Engineer: The target is Flavodoxin-like domain-containing protein: MKSLVVFYSRTGTTRKVAEDIAEALNADTEEIIPERDRKGVMGYLVSGKEATQKKAAEIKKTEKDPSKYGLVVIGTPIWGWNLSSPVRAYIQQNKSKINKAAFFCTMGGSGDRTAFEDMRKEVKKPVATMSLKTKEVADDSYKDDVKEFVRKLK

The starting minibinder is: DEDEEEDEKLTEEEKLRMYKEFLKIATPAAKRFEKRGNKKAIARLLEIAELAQDLPFKAMRLLEKLIREN

Modelled complex:
């Protein structure tokens, strides 16, 4: 059964992890694209504000139909102890179409447990979760974590 | 670092409250720096904002200094 890795990434950290997961699963990828640009200091602050408010961003139309996949892996950065607003929008728009889910996140230090609780409530209980710190992604010390996460998904 | 030690005393709930306050203060400052073309303050504000979730006390202290100096 095919897998899909869906993610949002502001600066590339989450994308790097998503690409590794997709390669290991031989999965398709879908990057969530918010309608408004999120680069720079204002983009960072807006992203944090929207996450703390549990808002769903406006996102561009996605190209992949999640109902055609047996597993959808959802990746998000953590801001304000919450999932990002683009990922919240994707979940709200697609939750009924997701057969099985797994979650991963990238975070500065913490907040994954609360974010995964929200994602579980919105979508469903995940097959597995993985939390990575931004430093671990930057210094490539996360590769074994990805292998273990993927093992749980197969 | 004395400011980091203060952050270590905070619960996650307290850090979230301080992070939200940081965002309330940082957002208008960022707009003002952008309107005035103050690229150095913008870059510094981004560095400070990246600390704010895990070290909100330290980030708020640095933000206040940045605003005072700009």
């Amino acid at each position: 059964m095919k897998s899909l890795v869906v993610f949002y990434s502001r600066t590339g950290t989450t994308r790097k992890v998503a690409e590794d997961i997709a390669e290991a699963l031989n999965a398709d990828t879908e990057e969530i694209i918010p309608e408004r640009d999120r680069k720079g200091v204002m983009g960072y602050l807006v992203s944090g504000k929207e996450a703390t408010q549990k808002k769903a961003a406006e996102i561009k139309k996605t190209e992949k139909d999640p109902s055609k996949y047996g597993l959808v892996v959802i990746g998000t950065p953590i801001w304000g102890w919450n999932l990002s607003s683009p990922v919240r929008a994707y979940i709200q728009q697609n939750k009924s179409k997701i057969n099985k889910a797994a979650f991963f996140c990238t975070m500065g230090g913490s907040g994954d447990r609360t974010a995964f609780e929200d994602m579980r409530k919105e979508v469903k209980k995940p097959v597995a979760t993985m939390s990575l710190k931004t430093k671990e992604v930057a210094d490539d010390s996360y590769k074994d974590d990805v292998k273990e996460f993927v093992r749980k998904l197969k | 670092d004395e400011d980091e030690e203060e952050d270590e005393k905070l619960t996650e709930e307290e850090k979230l409250r301080m992070y939200k306050e940081f965002l309330k203060i940082a957002t208008p400052a960022a707009k003002r720096f952008e309107k005035r073309g103050n690229k150095k303050a913008i870059a510094r504000l981004l560095e400070i904002a990246e600390l704010a979730q895990d070290l909100p006390f330290k980030a708020m202290r640095l933000l206040e200094k940045l605003i005072r100096e700009n």

Analyst: All structures here are computed, and each change in binding reflects how a structure prediction model rates that mutant's interface, with nothing measured.

Engineer: What does L16Q+L45H+D54T do to the binder?

Analyst: It scores about level with the starting design, which stays the best design so far. Q16 in helix 2 keeps leucine's contact with target W81 but loses G80. In helix 3, H45 reaches target L45 as well as V41, while T54 trades a hydrogen bond to the target's G109 backbone for contact with G108. These gains and losses may cancel.

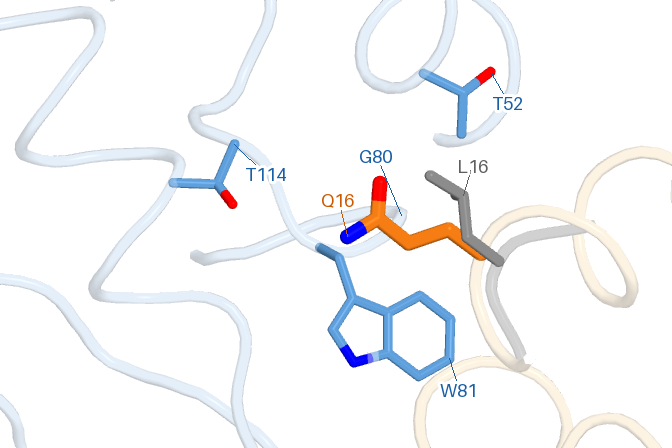
L16Q is shown near target T52, G80 and W81, with the old side chain gray, the new one orange and target residues blue. In every panel, a dashed line is a polar contact in that particular model; the text counts only contacts that most of the models share.

Engineer: What about T27N, in helix 2?

Analyst: By the model, it is far less likely to bind. Threonine only grazes target M42 and L45, whereas asparagine rests against L45, and binder A49 loses its backbone hydrogen bond to target Y44. A polar amide may sit poorly on this greasy surface, though the previous mutant loses that same bond without harm.

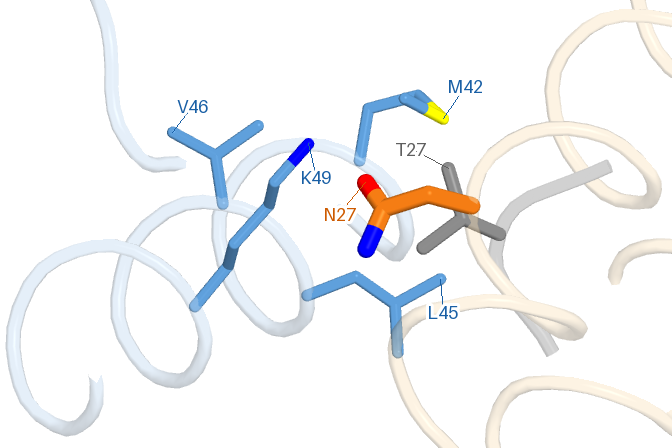
T27N is shown with target M42, L45 and K49.

Engineer: How does Y19W compare?

Analyst: Predicted binding is essentially unchanged, so tyrosine stays. It lies against target T52 and G80, while tryptophan spreads over Y44, G48, G80 and W81 and hydrogen-bonds to T52. Binder L23 meanwhile loses touch with target G48. There seems to be room for either ring, but the wider contact earns nothing.

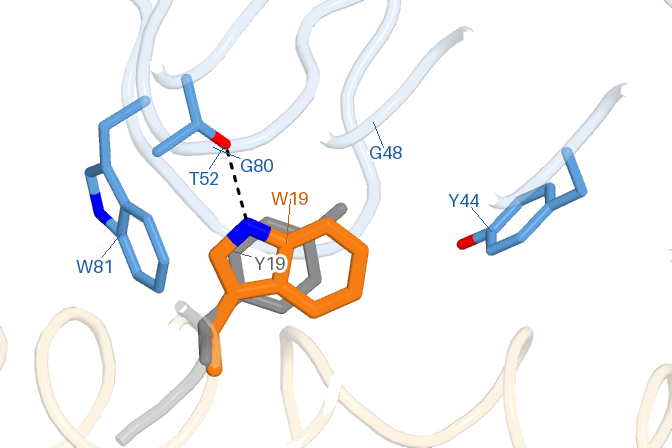
Y19W is shown among target Y44, G48, T52, G80 and W81.

Engineer: And L16I+T27L+A49R?

Analyst: That mutant scores far below the best design so far, and the model cannot place it reliably. Originally, binder L16 meets target G80 and W81, T27 skims M42 and L45, and A49 sits against Y44. A long, charged arginine may not fit where alanine does, but the other substitutions could share the blame.

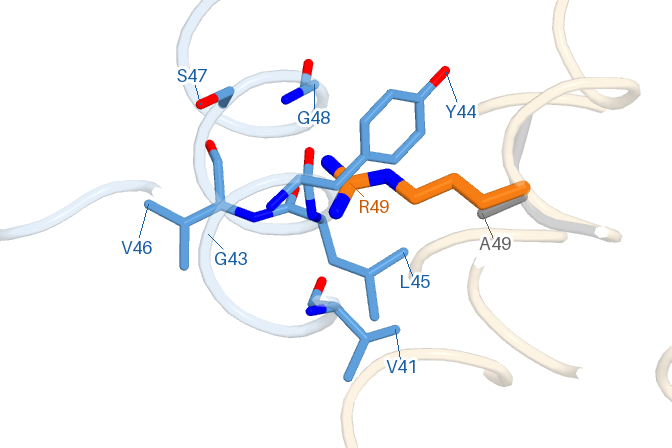
A49R is overlaid on the earlier design's pose, near target Y44, L45 and G48.

Engineer: What comes of A30R+E34V+I42V?

Analyst: The predicted chance of binding drops sharply, and no dependable complex emerges. All these positions face target V41: binder A30 and I42 touch it, and E34 brushes both it and M42. Arginine could crowd this hydrophobic patch, and valine at 42 offers it less surface, though neither effect is isolated.

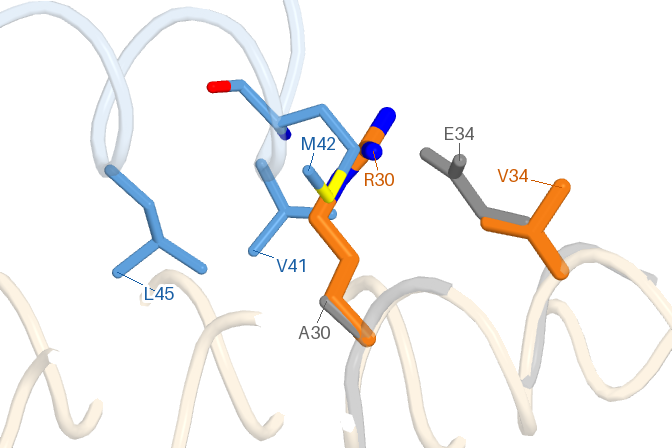
A30R and E34V are superimposed on the earlier pose beside target V41, M42 and L45.

Engineer: Next is K15R+A30K+E50K.

Analyst: It falls far below the best design so far, with its placement uncertain. K15R keeps the charge beside target W81, E50K reverses the charge beside Y44, and A30K again puts a long, charged chain where alanine meets V41. That repetition suggests position 30 needs something small, without proving it.

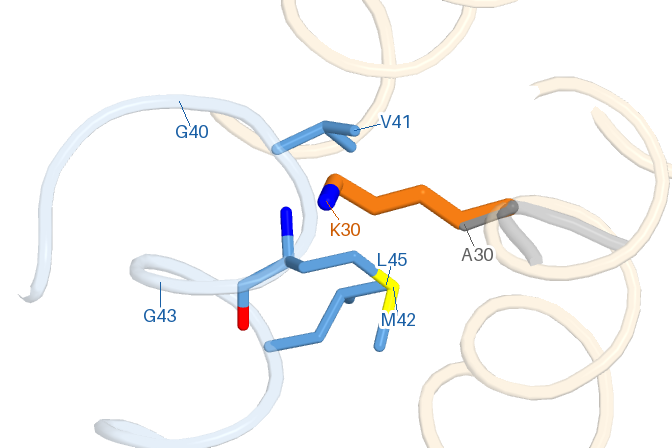
A30K is laid over the earlier pose near target V41, M42 and L45.

Engineer: Where does K31M+A49M+Q53W land?

Analyst: Far lower in the model's estimate, without a trustworthy arrangement on the target. Binder K31 originally contacts target M42, A49 sits close to Y44, and Q53 lies along W79 while hydrogen-bonding to the G80 backbone. Tryptophan cannot reproduce glutamine's geometry, and methionine adds bulk at 49, so crowding and a lost bond are both plausible.

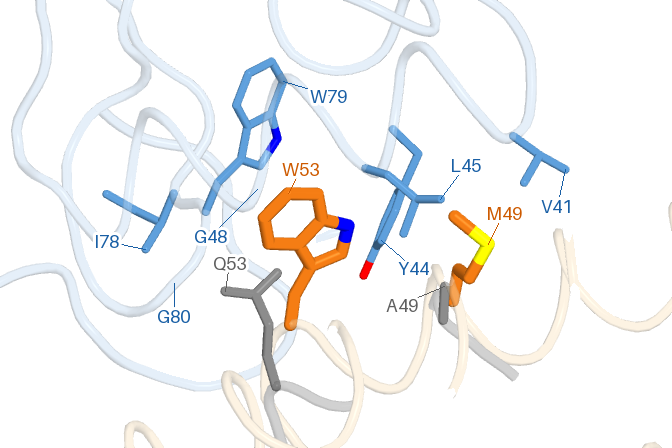
Q53W and A49M are shown with target Y44, W79 and G80.

Engineer: What happens with E12S+K15M+L23F, all in helix 2?

Analyst: The model rates it much less likely to bind and finds no convincing pose. Binder E12 starts at the fringe of target W81 and S110, K15 against W81, and L23 against L45, G48 and K49. A rigid ring may fit that stretch of target helix worse than leucine, but the accompanying loss of charges could matter too.

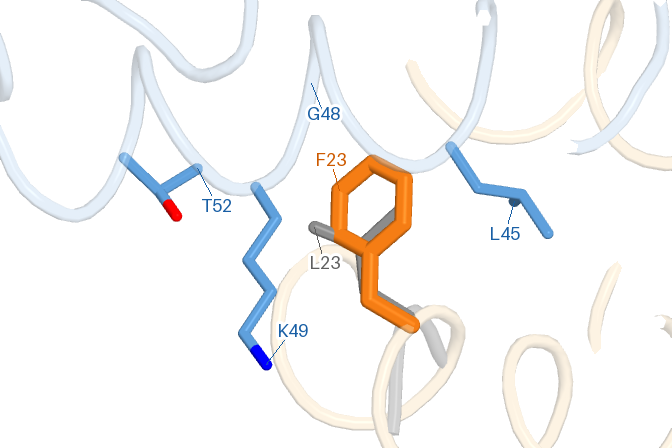
L23F is shown facing target L45, G48, K49 and T52.

Engineer: How about K15R+Y19A+Q53G?

Analyst: It scores well below the best design so far, a large drop, and its position is unresolved. Arginine is a mild change beside target W81. The others remove the ring covering target T52 and G80 and the amide bonding to G80, which probably leaves that loop poorly supported. Glycine may also loosen binder helix 3.

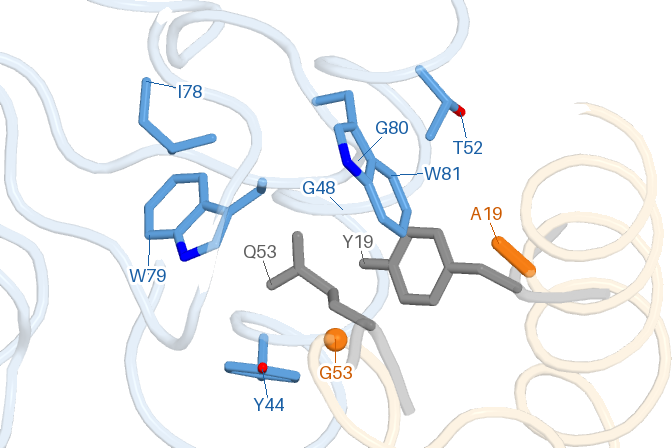
Q53G and Y19A are overlaid on the earlier pose near target T52, W79 and G80.

Engineer: And if the binder carries E12M+A26F+E50F?

Analyst: Binding becomes far less likely, by the model, which settles on no clear pose. The substitutions replace glutamates near target W81 and Y44 and an alanine against target L45. Hydrophobic side chains might seem suited to those neighbours, but a ring at 26 may hold the helices apart. The individual effects cannot be separated.

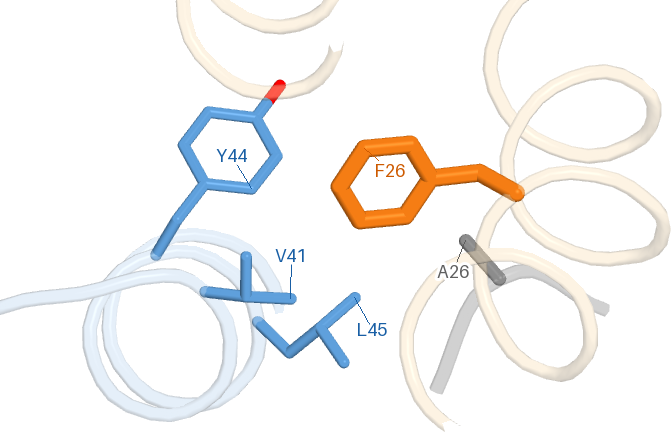
A26F is shown beside target V41, Y44 and L45.

Engineer: What does L16I do alone?

Analyst: It scores below the best design so far. Isoleucine keeps the contact with target W81 but loses G80, and binder E12 moves against W81. Branching near the backbone may suit this spot less well. Losing G80 cannot be the whole explanation, since the mutant containing L16Q loses it too and holds level.

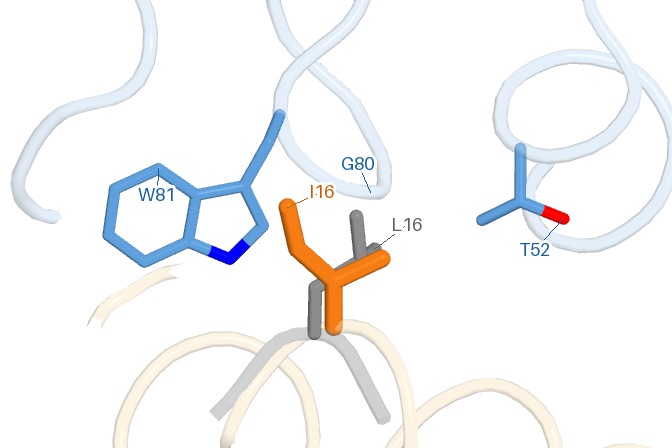
L16I is shown with target T52, G80 and W81.

Engineer: And Y19Q alone?

Analyst: This one is far less likely to bind, by the model, and has no reliable pose. Glutamine replaces the ring lying against target T52 and G80. Since tryptophan is tolerated, the site appears to want a broad aromatic face, which can cover the backbone that glycine leaves exposed.

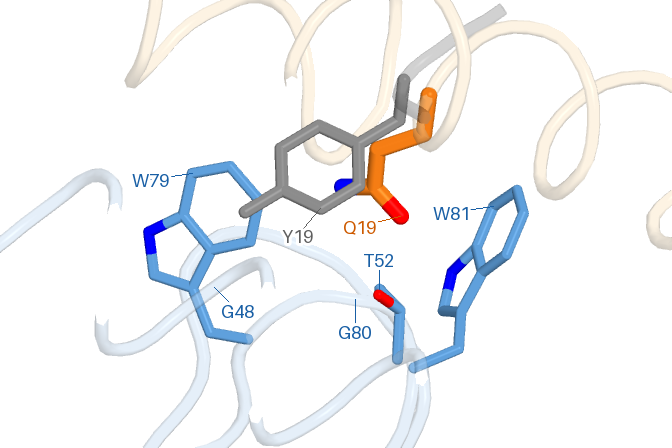
Y19Q is shown among target G48, T52, G80 and W81.

Engineer: What is the result for L16T+L23Q+A26K?

Analyst: A steep fall in predicted binding, with no credible placement. Binder L16 originally meets target G80 and W81, L23 spans L45, G48 and K49, and A26 touches L45. Making them all polar or charged probably strips helix 2 of much of its hydrophobic face, though no single substitution can be blamed.

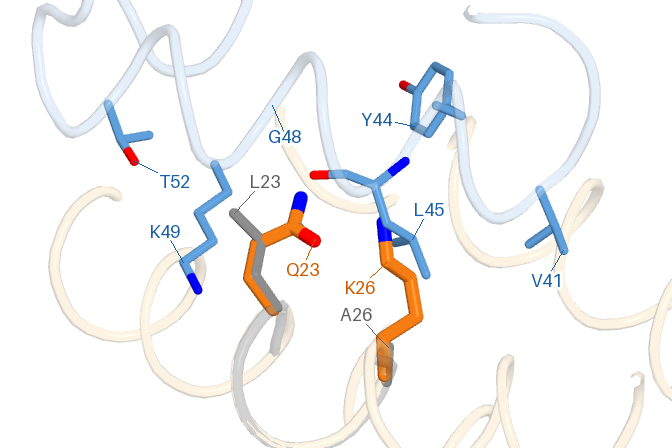
L23Q and A26K are superimposed on the earlier pose near target L45, G48 and K49.

Engineer: How does K15Q+Y19A+K40E fare?

Analyst: It scores far below the best design so far. Q15 only skims target W81 and S110, where lysine lies against W81. A19 touches W81 but gives up tyrosine's contacts with T52 and G80, and position 40 makes no lasting target contact either way. Binder Q53 gains a hydrogen bond to target Y44, yet the missing ring probably matters more, given Y19Q.

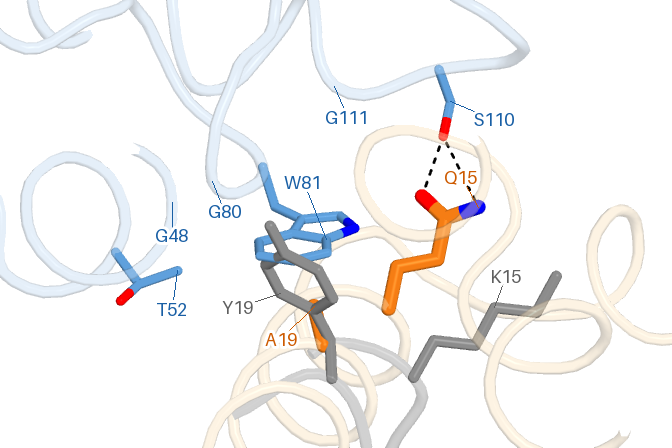
Y19A and K15Q are shown with target T52, G80, W81 and S110.

Engineer: What about A30F+L46K+E50D?

Analyst: The model puts it far lower and cannot locate it with confidence. Phenylalanine enlarges the alanine facing target V41, lysine brings charge where leucine bridges V41 and Y44, and aspartate shortens the side chain against Y44. Any could contribute, although the result again fits a shortage of room at binder position 30.

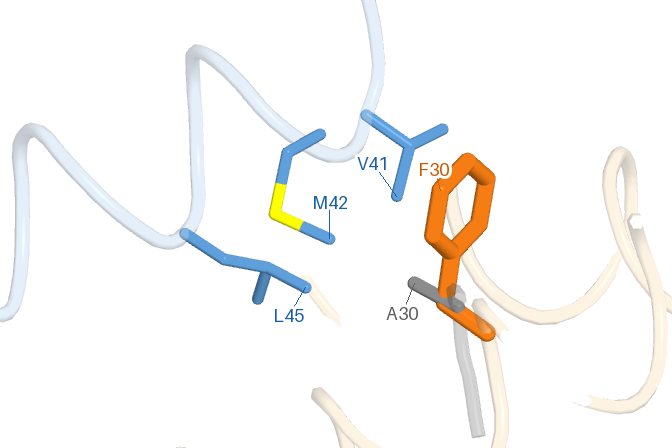
A30F is shown next to target V41, M42 and L45.

Engineer: And K15Y+L16K+D54L?

Analyst: It is less likely to bind, by the model. Y15 and K16 both touch target W81, but leucine's contact with G80 disappears. L54 meets target G108 and, lacking a polar tip, drops aspartate's bond to G109. Binder E12 and Q53 gain hydrogen bonds to target T114 and Y44, while A49 loses its bond to Y44. These shifts single out no cause.

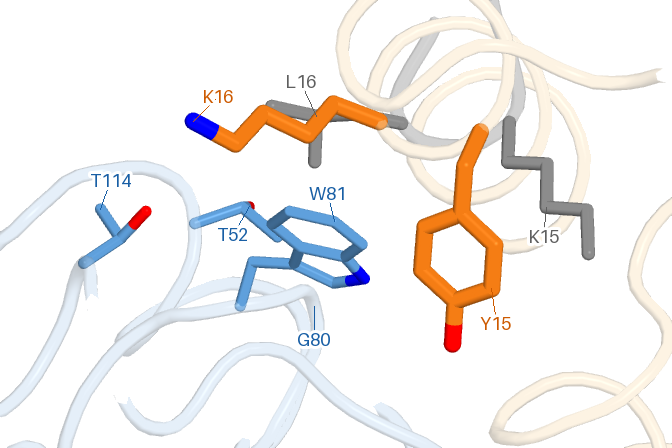
L16K and K15Y are shown near target G80, W81 and T114.

Engineer: What does Q53L do, in helix 3?

Analyst: It scores far below the best design so far, and the pose becomes unreliable. Glutamine lies against target W79 and hydrogen-bonds to the G80 backbone. Leucine is similar in size but cannot make that bond, so the amide appears important. The mutants with tryptophan or glycine here agree.

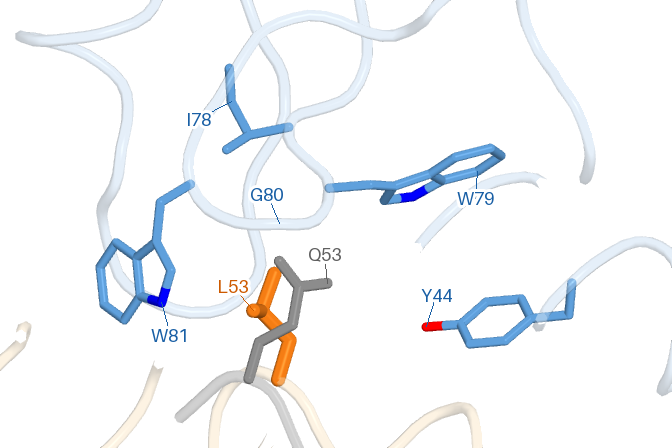
Q53L is shown with target Y44, W79, G80 and W81.

Engineer: How about M18L, in helix 2?

Analyst: It scores above the starting design and becomes the best design so far. Neither side chain makes lasting target contact. Elsewhere, binder E12 gains contact with target W81 and a bond to S110, and L16 reaches T52. Binder L23 leaves target G48, and the bonds from A49 to Y44 and D54 to G109 go. Leucine may adjust the binder's own packing, but the contacts do not explain the gain.

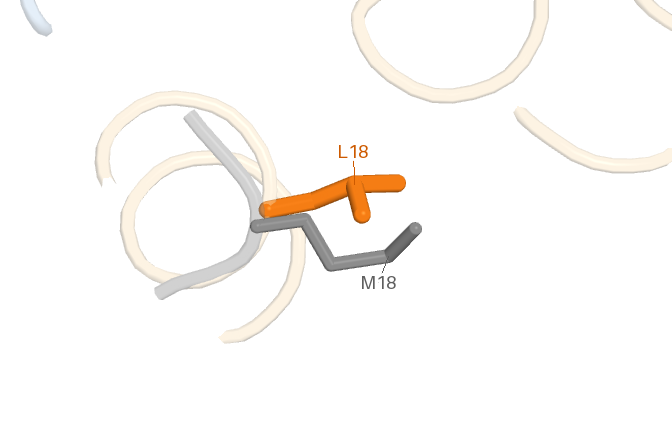
M18L is shown with no target residue close enough to be drawn.

Engineer: With M18L in place, what does L10M+E34L+I42T do?

Analyst: By the model it is more likely to bind than the best design so far, and it is carried forward. L34 settles against target V41 and M42, which glutamate only brushes, plausibly a better match for their hydrophobic side chains. T42 keeps isoleucine's contact with V41, and loop position 10 stays off the interface. Binder Q53 also gains a bond to target Y44. No substitution can take the credit alone.

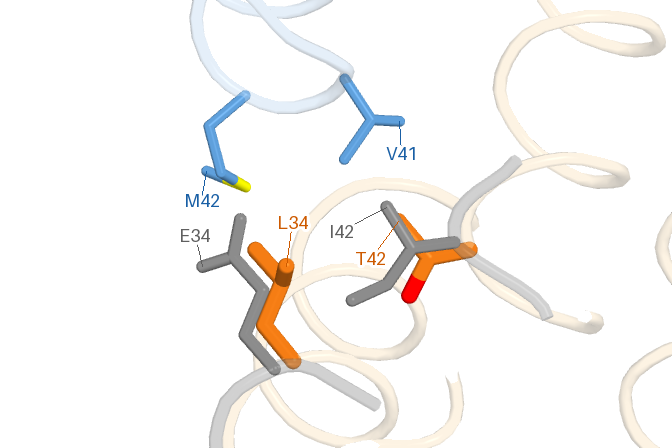
E34L and I42T are shown beside target V41 and M42.

Engineer: Which design is best overall?

Analyst: The one carrying L10M+M18L+E34L+I42T, which scores far above the start and has a confidently predicted interface. Its sequence is: DEDEEEDEKMTEEEKLRLYKEFLKIATPAAKRFLKRGNKKATARLLEIAELAQDLPFKAMRLLEKLIREN

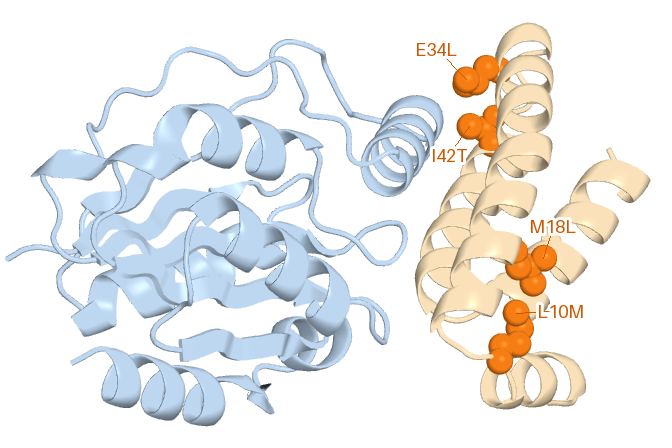
The whole final complex shows the target in pale blue and the binder in pale orange, with side chains that differ from the start as orange spheres.

Engineer: What does this target want from a binder?

Analyst: The predictions favor a close hydrophobic fit along the target helix from V41 to T52, with polar anchoring at the loop from W79 to W81. The clearest evidence is for an aromatic ring at binder position 19, over target T52 and G80, and glutamine at 53, bonding to the G80 backbone. Leucine is preferred to isoleucine at 16, against target W81.

Combined substitutions suggest, less firmly, leucine at binder positions 23, 34 and 46 to cover target L45, M42, V41 and Y44, and alanine at 26, 30 and 49, where the chains come close. The predictions argue against bulk or charge at those alanines, asparagine at 27, and removing the ring at 19 or the amide at 53. Extra contacts alone do not reliably improve predicted binding, while a change outside the interface, such as leucine at 18, can.